Edits to a nanobody designed against a DksA C4-type domain-containing protein

Target sequence: MNDADLKKRWADAQAIVDALDEQRYELVRQTEKEYLAALDALDAVDKELGDVECLRCKGCRAPIFEGDLYHGGDTPMCLECAPTYQSLIDEPEMFLDEERDHADPDRLRAEYDAHLAAGGSPDDKLVSAHG

Starting nanobody sequence: QVQLQESGGGLVQAGGSLRLSCAASRSISKFNAINWYRQPPGMQRELVATIYSRGRRDYADSVKGRFTISRDRARNTVYLQMNSLKPEDTGVYYCNAIRPYAGYDGTIDYWGQGTQVTVSS

Predicted starting complex, target first:
């Protein structure tokens, strides 16, 4: 392998690195641009929803209309943001009782167990229809 | 159980820029919102910027157009890019992550220790 051969191999490899570095930069830039445009479109729809009669998800602010599945209460959560039955076990701190204290872990476990006994999945959402 | 660590603060001249980072010890996808607050000297803590779990962003009027909140889910980190800094932006900046309680008003809050930002004239 002579010096000219090694020089060519270096140049060829460097050209590939340079091209891919530029491609990475452009991909990130274009994706960010499109993402920001999508957020602006979402904000425009949100402003039009200002006087529409609907609940708003506490987690992501998505509108919740009559008939939609959601987790109800003082702070409604859309289907996407709603806790799962697994959350009763994994994240008991999310759940309060009627006195606004943290819910009894035994009650949360009992609700979880009853759901499984009825043939449900831990991944099912704690939701009901709005309305 | 969840630790938040701010970094990137410091002393900067008016008109300058800083980028704050908030690194979380657990996935930031578990939080419904991540906030930046600041506490100016002798004043109460105030909300500066919010990024919600699905990417929506909100800003205090005093920082709109100058500050940008962003996140990197792979690094479990939220950023606050602060441009065109003014002496009034001086304060301790805190990262705050929240989860609303299911079915009840209120939130579970996690706070960082804060990072000092000083903007000299």

The nanobody's CDR2 lies against the target's Cys60, Arg61 and Glu80 and a helix bearing Asp43 and Asp46, while CDR1 touches target Gly59. CDR3 runs along target loops that include Asp74, Met77 and the hydrophobic stretch Met94–Leu96. Each chain is numbered sequentially, without an antibody numbering scheme. The structures and binding effects described here, however plausible, are computed predictions and have not been measured.

1. The binder receives proline in place of Arg99 and leucine in place of Gly103, both in CDR3. The arginine forms a salt bridge with target Glu91 and touches Met94; the glycine makes a backbone hydrogen bond with target Asp74. Predicted affinity is lower, and the starting design is kept. The variant cannot be placed reliably on the target. Proline removes a charge and constrains the backbone, which may matter, but the two edits cannot be separated.

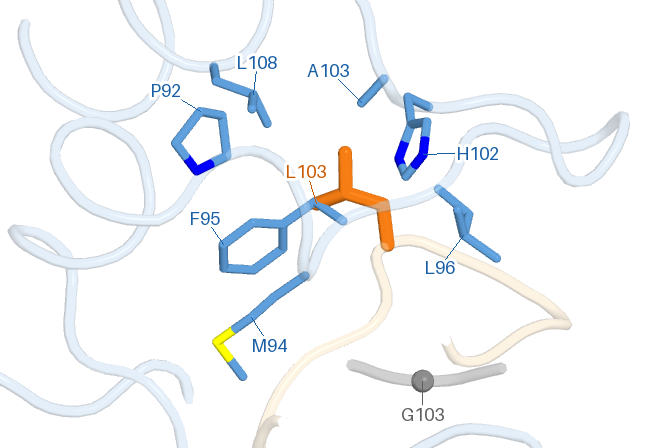
Leucine in place of Gly103, overlaid on the earlier pose near target Phe95, Leu96 and Leu108, with the old residue gray, the new one orange and the target blue. In every panel, a dashed line is a polar contact in that particular model; the text follows the consensus of the predictions, so the two can differ.

2. CDR2 takes glutamate in place of Arg56 and glutamine in place of Arg57. Arg56 forms salt bridges with target Asp43 and Asp46, while Arg57 only grazes the same helix. The pair underperforms in silico and is dropped. No dependable binding geometry emerges, though repulsion between the glutamate and the target's aspartates is a plausible contributor.

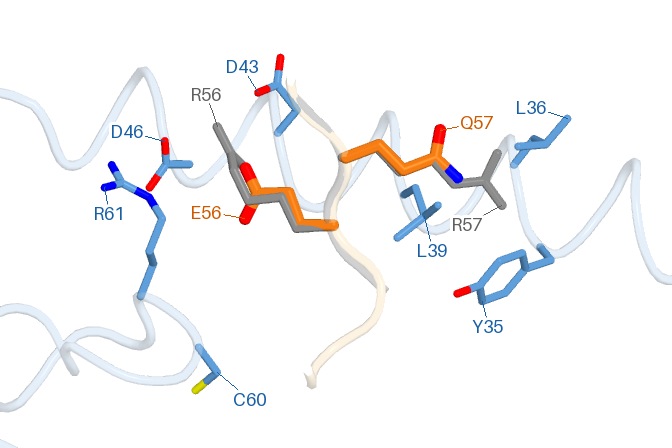
Glutamate in place of Arg56 and glutamine in place of Arg57, overlaid on the earlier pose near target Leu39, Asp43 and Asp46.

3. The edit is valine in place of Ile108, a CDR3 residue resting against target Glu93. It is predicted to be tolerated, without gain, and isoleucine stays. Valine touches target Met94 instead. Elsewhere, hydrogen bonds to target Lys58 and Gly59 appear and one to Thr75 disappears, changes that may roughly balance.

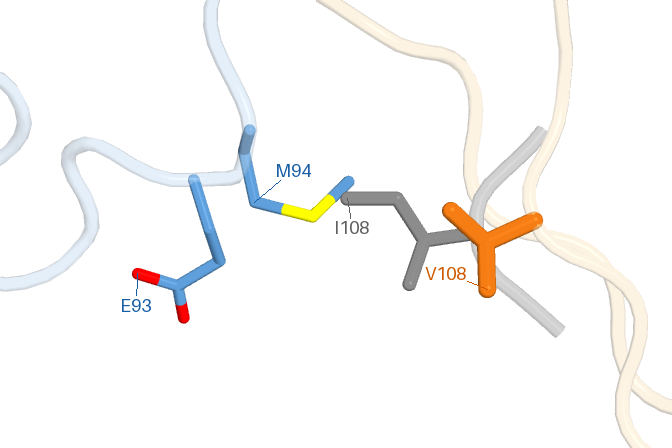
Valine in place of Ile108, beside target Glu93 and Met94.

4. CDR2 receives leucine in place of Arg56, which pairs with target Asp43 and Asp46 and lies close to target Arg61. Predicted binding is stronger, and this becomes the best design so far. Leucine sits against target Leu42, Asp43, Asp46 and Arg61. Binder Asn32 and Ser53 gain hydrogen bonds to the target backbone at Lys58 and Gly59, and binder Tyr52 reaches target Cys60. Nonpolar contact and relief of the repulsion between arginines probably outweigh the lost salt bridges.

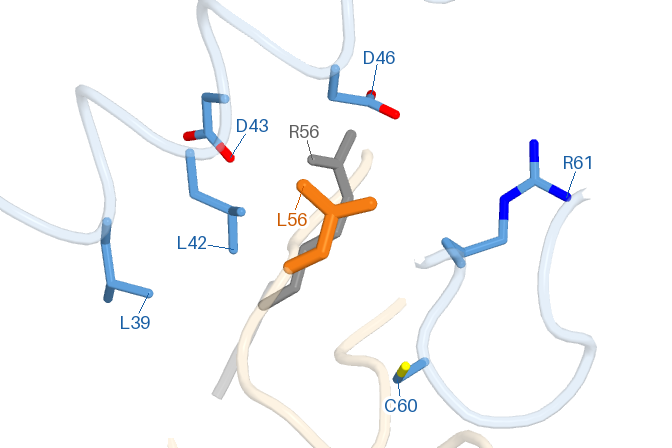
Leucine in place of Arg56, among target Leu42, Asp43, Asp46 and Arg61.

5. This trial puts glutamine in place of Asn32 in CDR1 and isoleucine in place of Leu56. The asparagine bonds to the backbone of target Lys58 and touches Gly59; the leucine makes the contacts just described. The combination is predicted to be damaging and is discarded. Glutamine keeps only target Gly59, isoleucine keeps only target Leu42 and Arg61, and binder Ser53 loses its backbone bond. Both edits preserve chemical character, so side-chain shape probably matters at one or both positions.

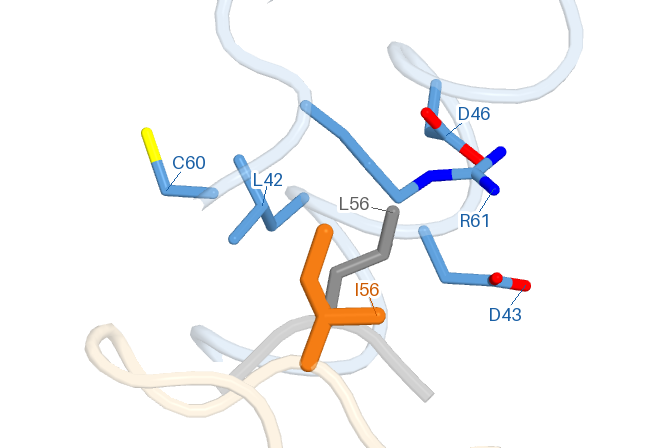
Isoleucine in place of Leu56, near target Leu42, Asp46 and Arg61.

6. CDR2 takes glutamine in place of Tyr52, which lies against target Cys60 and Arg61. Predicted affinity is lower, so tyrosine remains. Glutamine contacts only Arg61, and the backbone bond from binder Ser53 to target Gly59 is lost. The broad ring may both cover this surface and steady its neighbor.

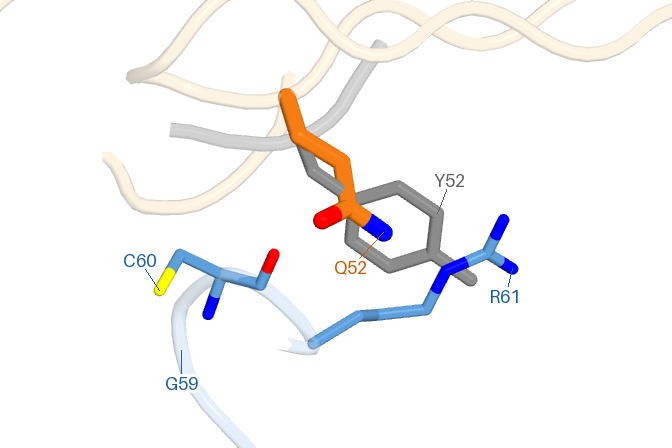
Glutamine in place of Tyr52, beside target Gly59, Cys60 and Arg61.

7. Proline in place of Tyr52 is combined with phenylalanine in place of Tyr101 in CDR3. Tyr52 covers target Cys60 and Arg61; Tyr101 touches target Met94 and Leu96 and bonds through its backbone to Thr75. Predicted binding is far weaker, and neither edit is kept. The modelled complex is too uncertain to assign contacts. Proline is the more drastic change, at a position already sensitive in trial 6, but a cost from phenylalanine cannot be excluded.

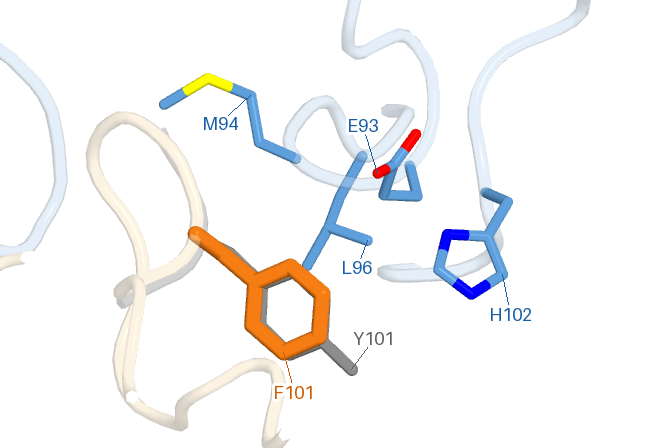
Phenylalanine in place of Tyr101, with target Met94, Leu96 and His102.

8. The edit is leucine in place of Gly55, a CDR2 residue in marginal contact with target Leu39. Predicted affinity is essentially unchanged, and glycine is retained. Leucine meets target Tyr35 and Leu39, but binder Asn32 and Ser53 lose their hydrogen bonds to the target, possibly cancelling the benefit.

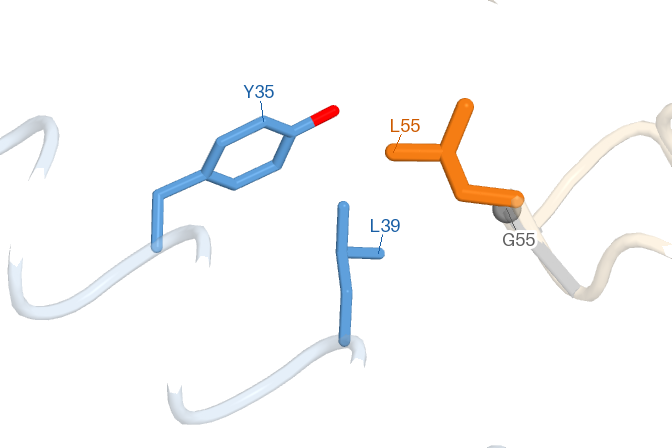
Leucine in place of Gly55, beside target Tyr35 and Leu39.

9. CDR3 receives leucine in place of Pro100, which rests on target Lys58 and Met77. The variant outperforms the best design so far in silico and replaces it. Leucine touches the same residues, and binder Asn32 loses its bond to target Lys58, so the contacts do not explain the gain. A closer fit or a less constrained backbone is possible.

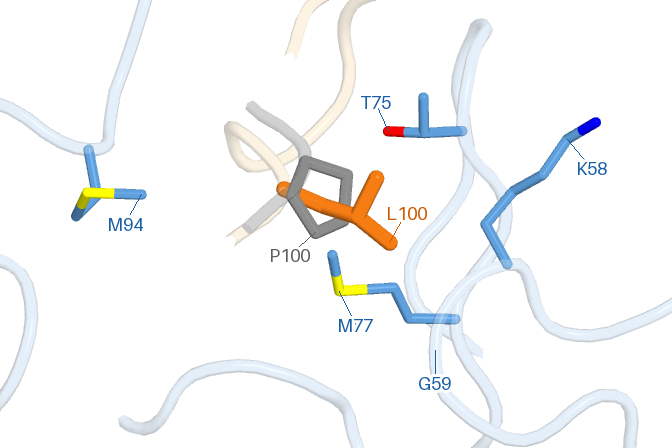
Leucine in place of Pro100, near target Lys58 and Met77.

10. The binder takes arginine in place of Ser53 and valine in place of Tyr101. The serine bonds to the backbone of target Gly59; the tyrosine contacts target Thr75, Met94 and Leu96. Predicted affinity is much lower, and both edits are dropped. Arginine only brushes target Gly59, Glu80 and Cys81, whereas valine keeps the tyrosine's partners. Binder Ala102 gains a backbone bond to target Leu96, and binder Tyr104 loses one to target Thr75. The missing serine bond, valine's smaller surface or both could be responsible.

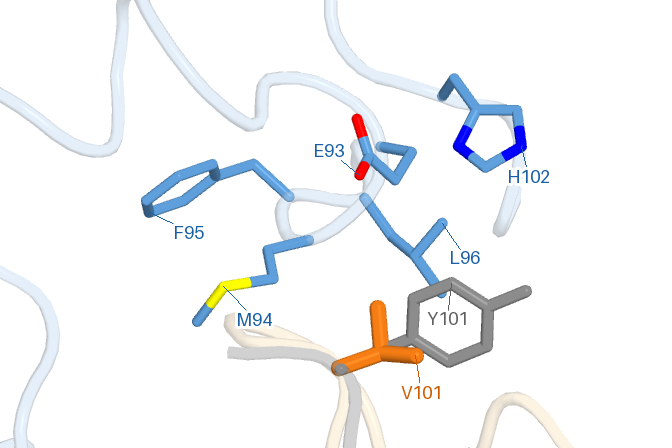
Valine in place of Tyr101, near target Met94, Leu96 and His102.

11. CDR1 receives histidine in place of Asn32, which now simply touches target Gly59. The edit is predicted to be tolerated but offers no advantage, and asparagine stays. Histidine makes the same contact, which probably accounts for the similar result.

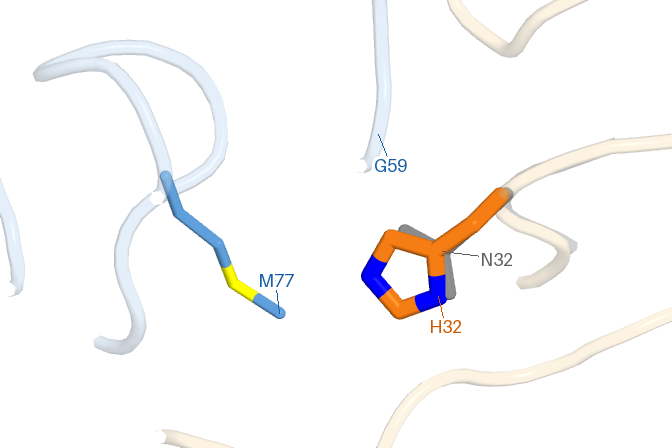
Histidine in place of Asn32, near target Gly59 and Met77.

12. This trial puts lysine in place of Arg57 and tyrosine in place of Gly103. In the best design so far, the arginine touches target Leu39 and forms salt bridges with Asp40 and Asp43, while the glycine backbone bonds to target Asp74 and Thr75. The pair is predicted to be advantageous, and both edits are carried forward. Lysine has little contact with the helix. Tyrosine settles against target His71, Leu88 and Phe95, with a hydrogen bond to Glu111 and a backbone bond to His71. Binder Ala102 also gains a backbone bond to target Leu96. A ring tipped with a hydroxyl suits this mix of hydrophobic and polar partners and may explain the gain, although neither edit is tested alone.

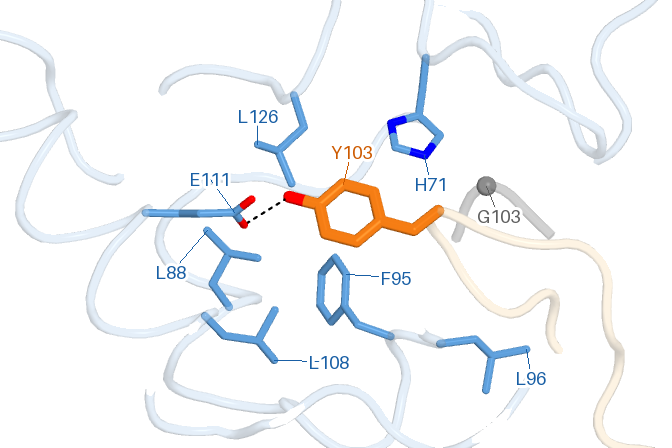
Tyrosine in place of Gly103, among target His71, Leu88, Phe95 and Glu111.

13. CDR2 takes glutamine in place of Tyr52, which covers target Cys60 and Arg61, and tyrosine in place of Lys57, which grazes target Leu39 and Asp43. The variant underperforms in silico by a wide margin and is discarded. The new tyrosine lies on target Tyr35 and Leu39, but glutamine scarcely reaches the target. Despite new backbone bonds elsewhere, binder Asn32 and Ser53 lose target Gly59, and binder Leu56 loses target Asp46. Trial 6 suggests that removing Tyr52 explains part of the decline.

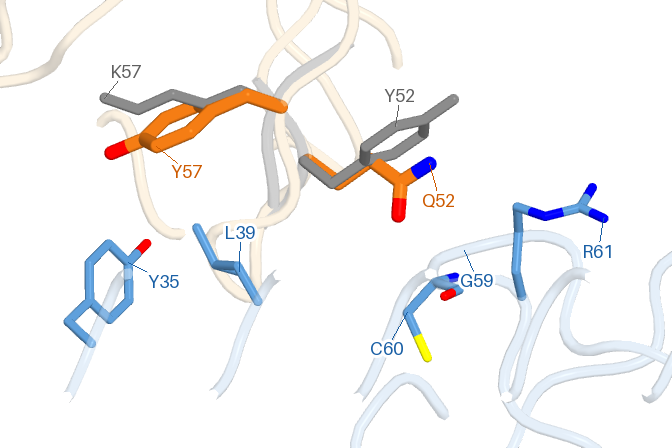
Tyrosine in place of Lys57 and glutamine in place of Tyr52, with the old binder overlaid on the new pose near target Tyr35, Leu39, Cys60 and Arg61.

14. The edit is phenylalanine in place of Lys57, again starting from light contact with target Leu39 and Asp43. Predicted binding is about the same, and lysine remains. Phenylalanine rests against Asp43, an acidic partner that probably offers a nonpolar ring little.

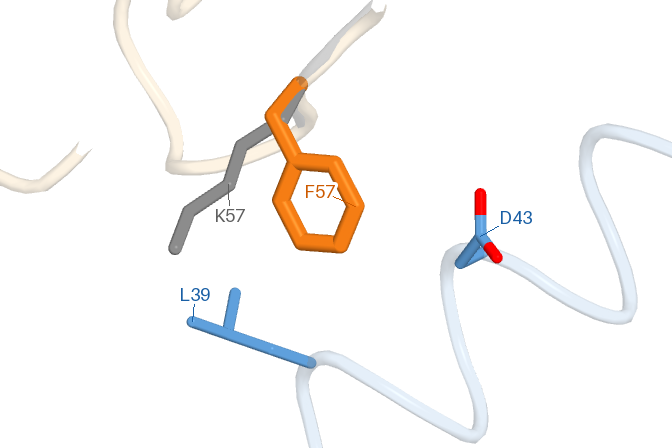
Phenylalanine in place of Lys57, beside target Leu39 and Asp43.

15. The binder receives glutamate in place of Leu56 and glutamine in place of Tyr104. The leucine touches target Leu42, Asp46 and Arg61; the CDR3 tyrosine lies along target Leu96, Asp97, Glu98 and Arg100. Together the edits are predicted to be severely damaging, and neither is kept. No reliable arrangement of the complex is found. An acid beside target Asp46 and the loss of a broad ring could each contribute.

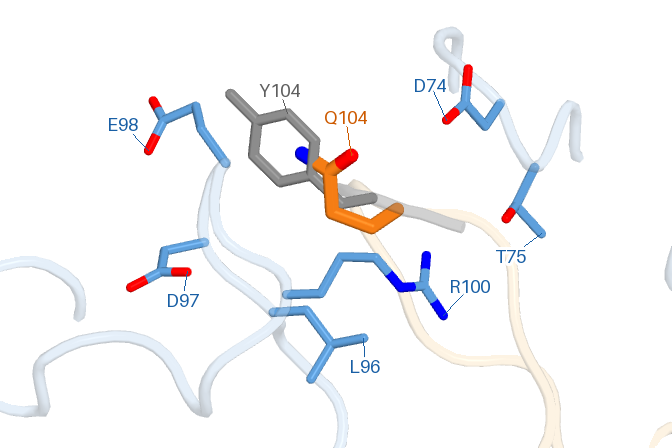
Glutamine in place of Tyr104, with target Leu96, Asp97, Glu98 and Arg100.

16. CDR3 takes aspartate in place of Tyr104, which spans target Leu96, Asp97, Glu98 and Arg100. Predicted binding is weaker, so tyrosine stays. Aspartate forms a salt bridge with target Arg100 and a backbone bond to Thr75, and still touches Leu96, but leaves Asp97 and Glu98. Binder Asp105 gains a backbone bond, while binder Ala102 and Tyr103 lose theirs to target Leu96 and His71, and binder Tyr101 leaves target His102. The charge pair apparently cannot make up for the lost ring and the disturbed loop.

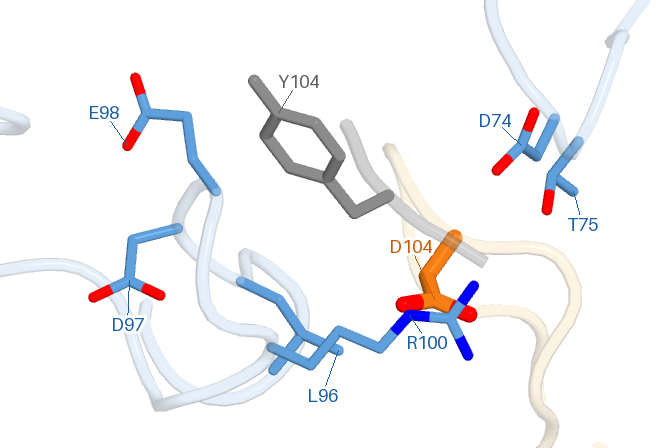
Aspartate in place of Tyr104, near target Thr75, Leu96 and Arg100.

The best design overall comes from trial 12, and its predicted affinity is much higher than that of the starting nanobody. It carries leucine in place of Arg56, lysine in place of Arg57, leucine in place of Pro100 and tyrosine in place of Gly103. Its interface is modelled with moderate confidence.

Final nanobody sequence: QVQLQESGGGLVQAGGSLRLSCAASRSISKFNAINWYRQPPGMQRELVATIYSRGLKDYADSVKGRFTISRDRARNTVYLQMNSLKPEDTGVYYCNAIRLYAYYDGTIDYWGQGTQVTVSS

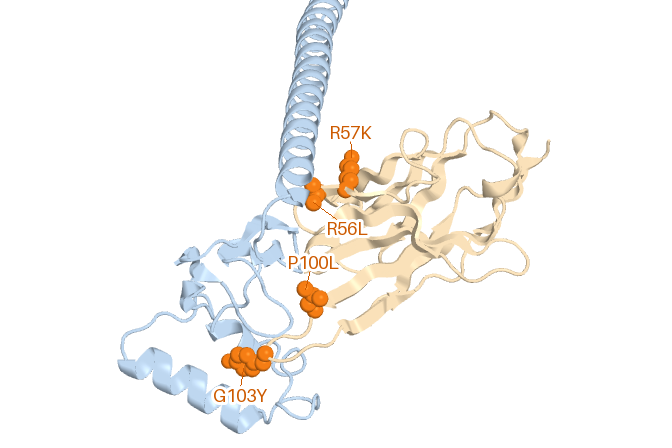
The whole final complex, with the target pale blue, the binder pale orange and side chains that differ from the start as orange spheres.

In CDR2, the predictions favor tyrosine at binder position 52, over target Cys60 and Arg61, and leucine at 56, where the target presents Leu42 between opposite charges. Binder Ser53 bonds to the target backbone at Gly59, a contact missing from several poorer variants. Extra hydrophobic bulk at binder position 55 or 57 brings no predicted gain.

In CDR3, they favor leucine at 100, against target Lys58 and Met77, and tyrosine at 103, reaching target His71, Leu88, Phe95 and Glu111, although the latter's benefit is seen only together with binder Lys57. The favored design also keeps Tyr104 along the target's Leu96–Arg100 loop, Arg99 paired with target Glu91, and Tyr101 and Ala102 against target Met94–Leu96.

The predictions argue against a charged side chain at binder position 56 and against smaller polar replacements for Tyr52 or Tyr104, even where a salt bridge is available. Proline at 52 or 99, arginine at 53, isoleucine at 56 and replacements for Tyr101 also warrant caution, though for these, as for glutamate at 56, the evidence comes only from paired edits.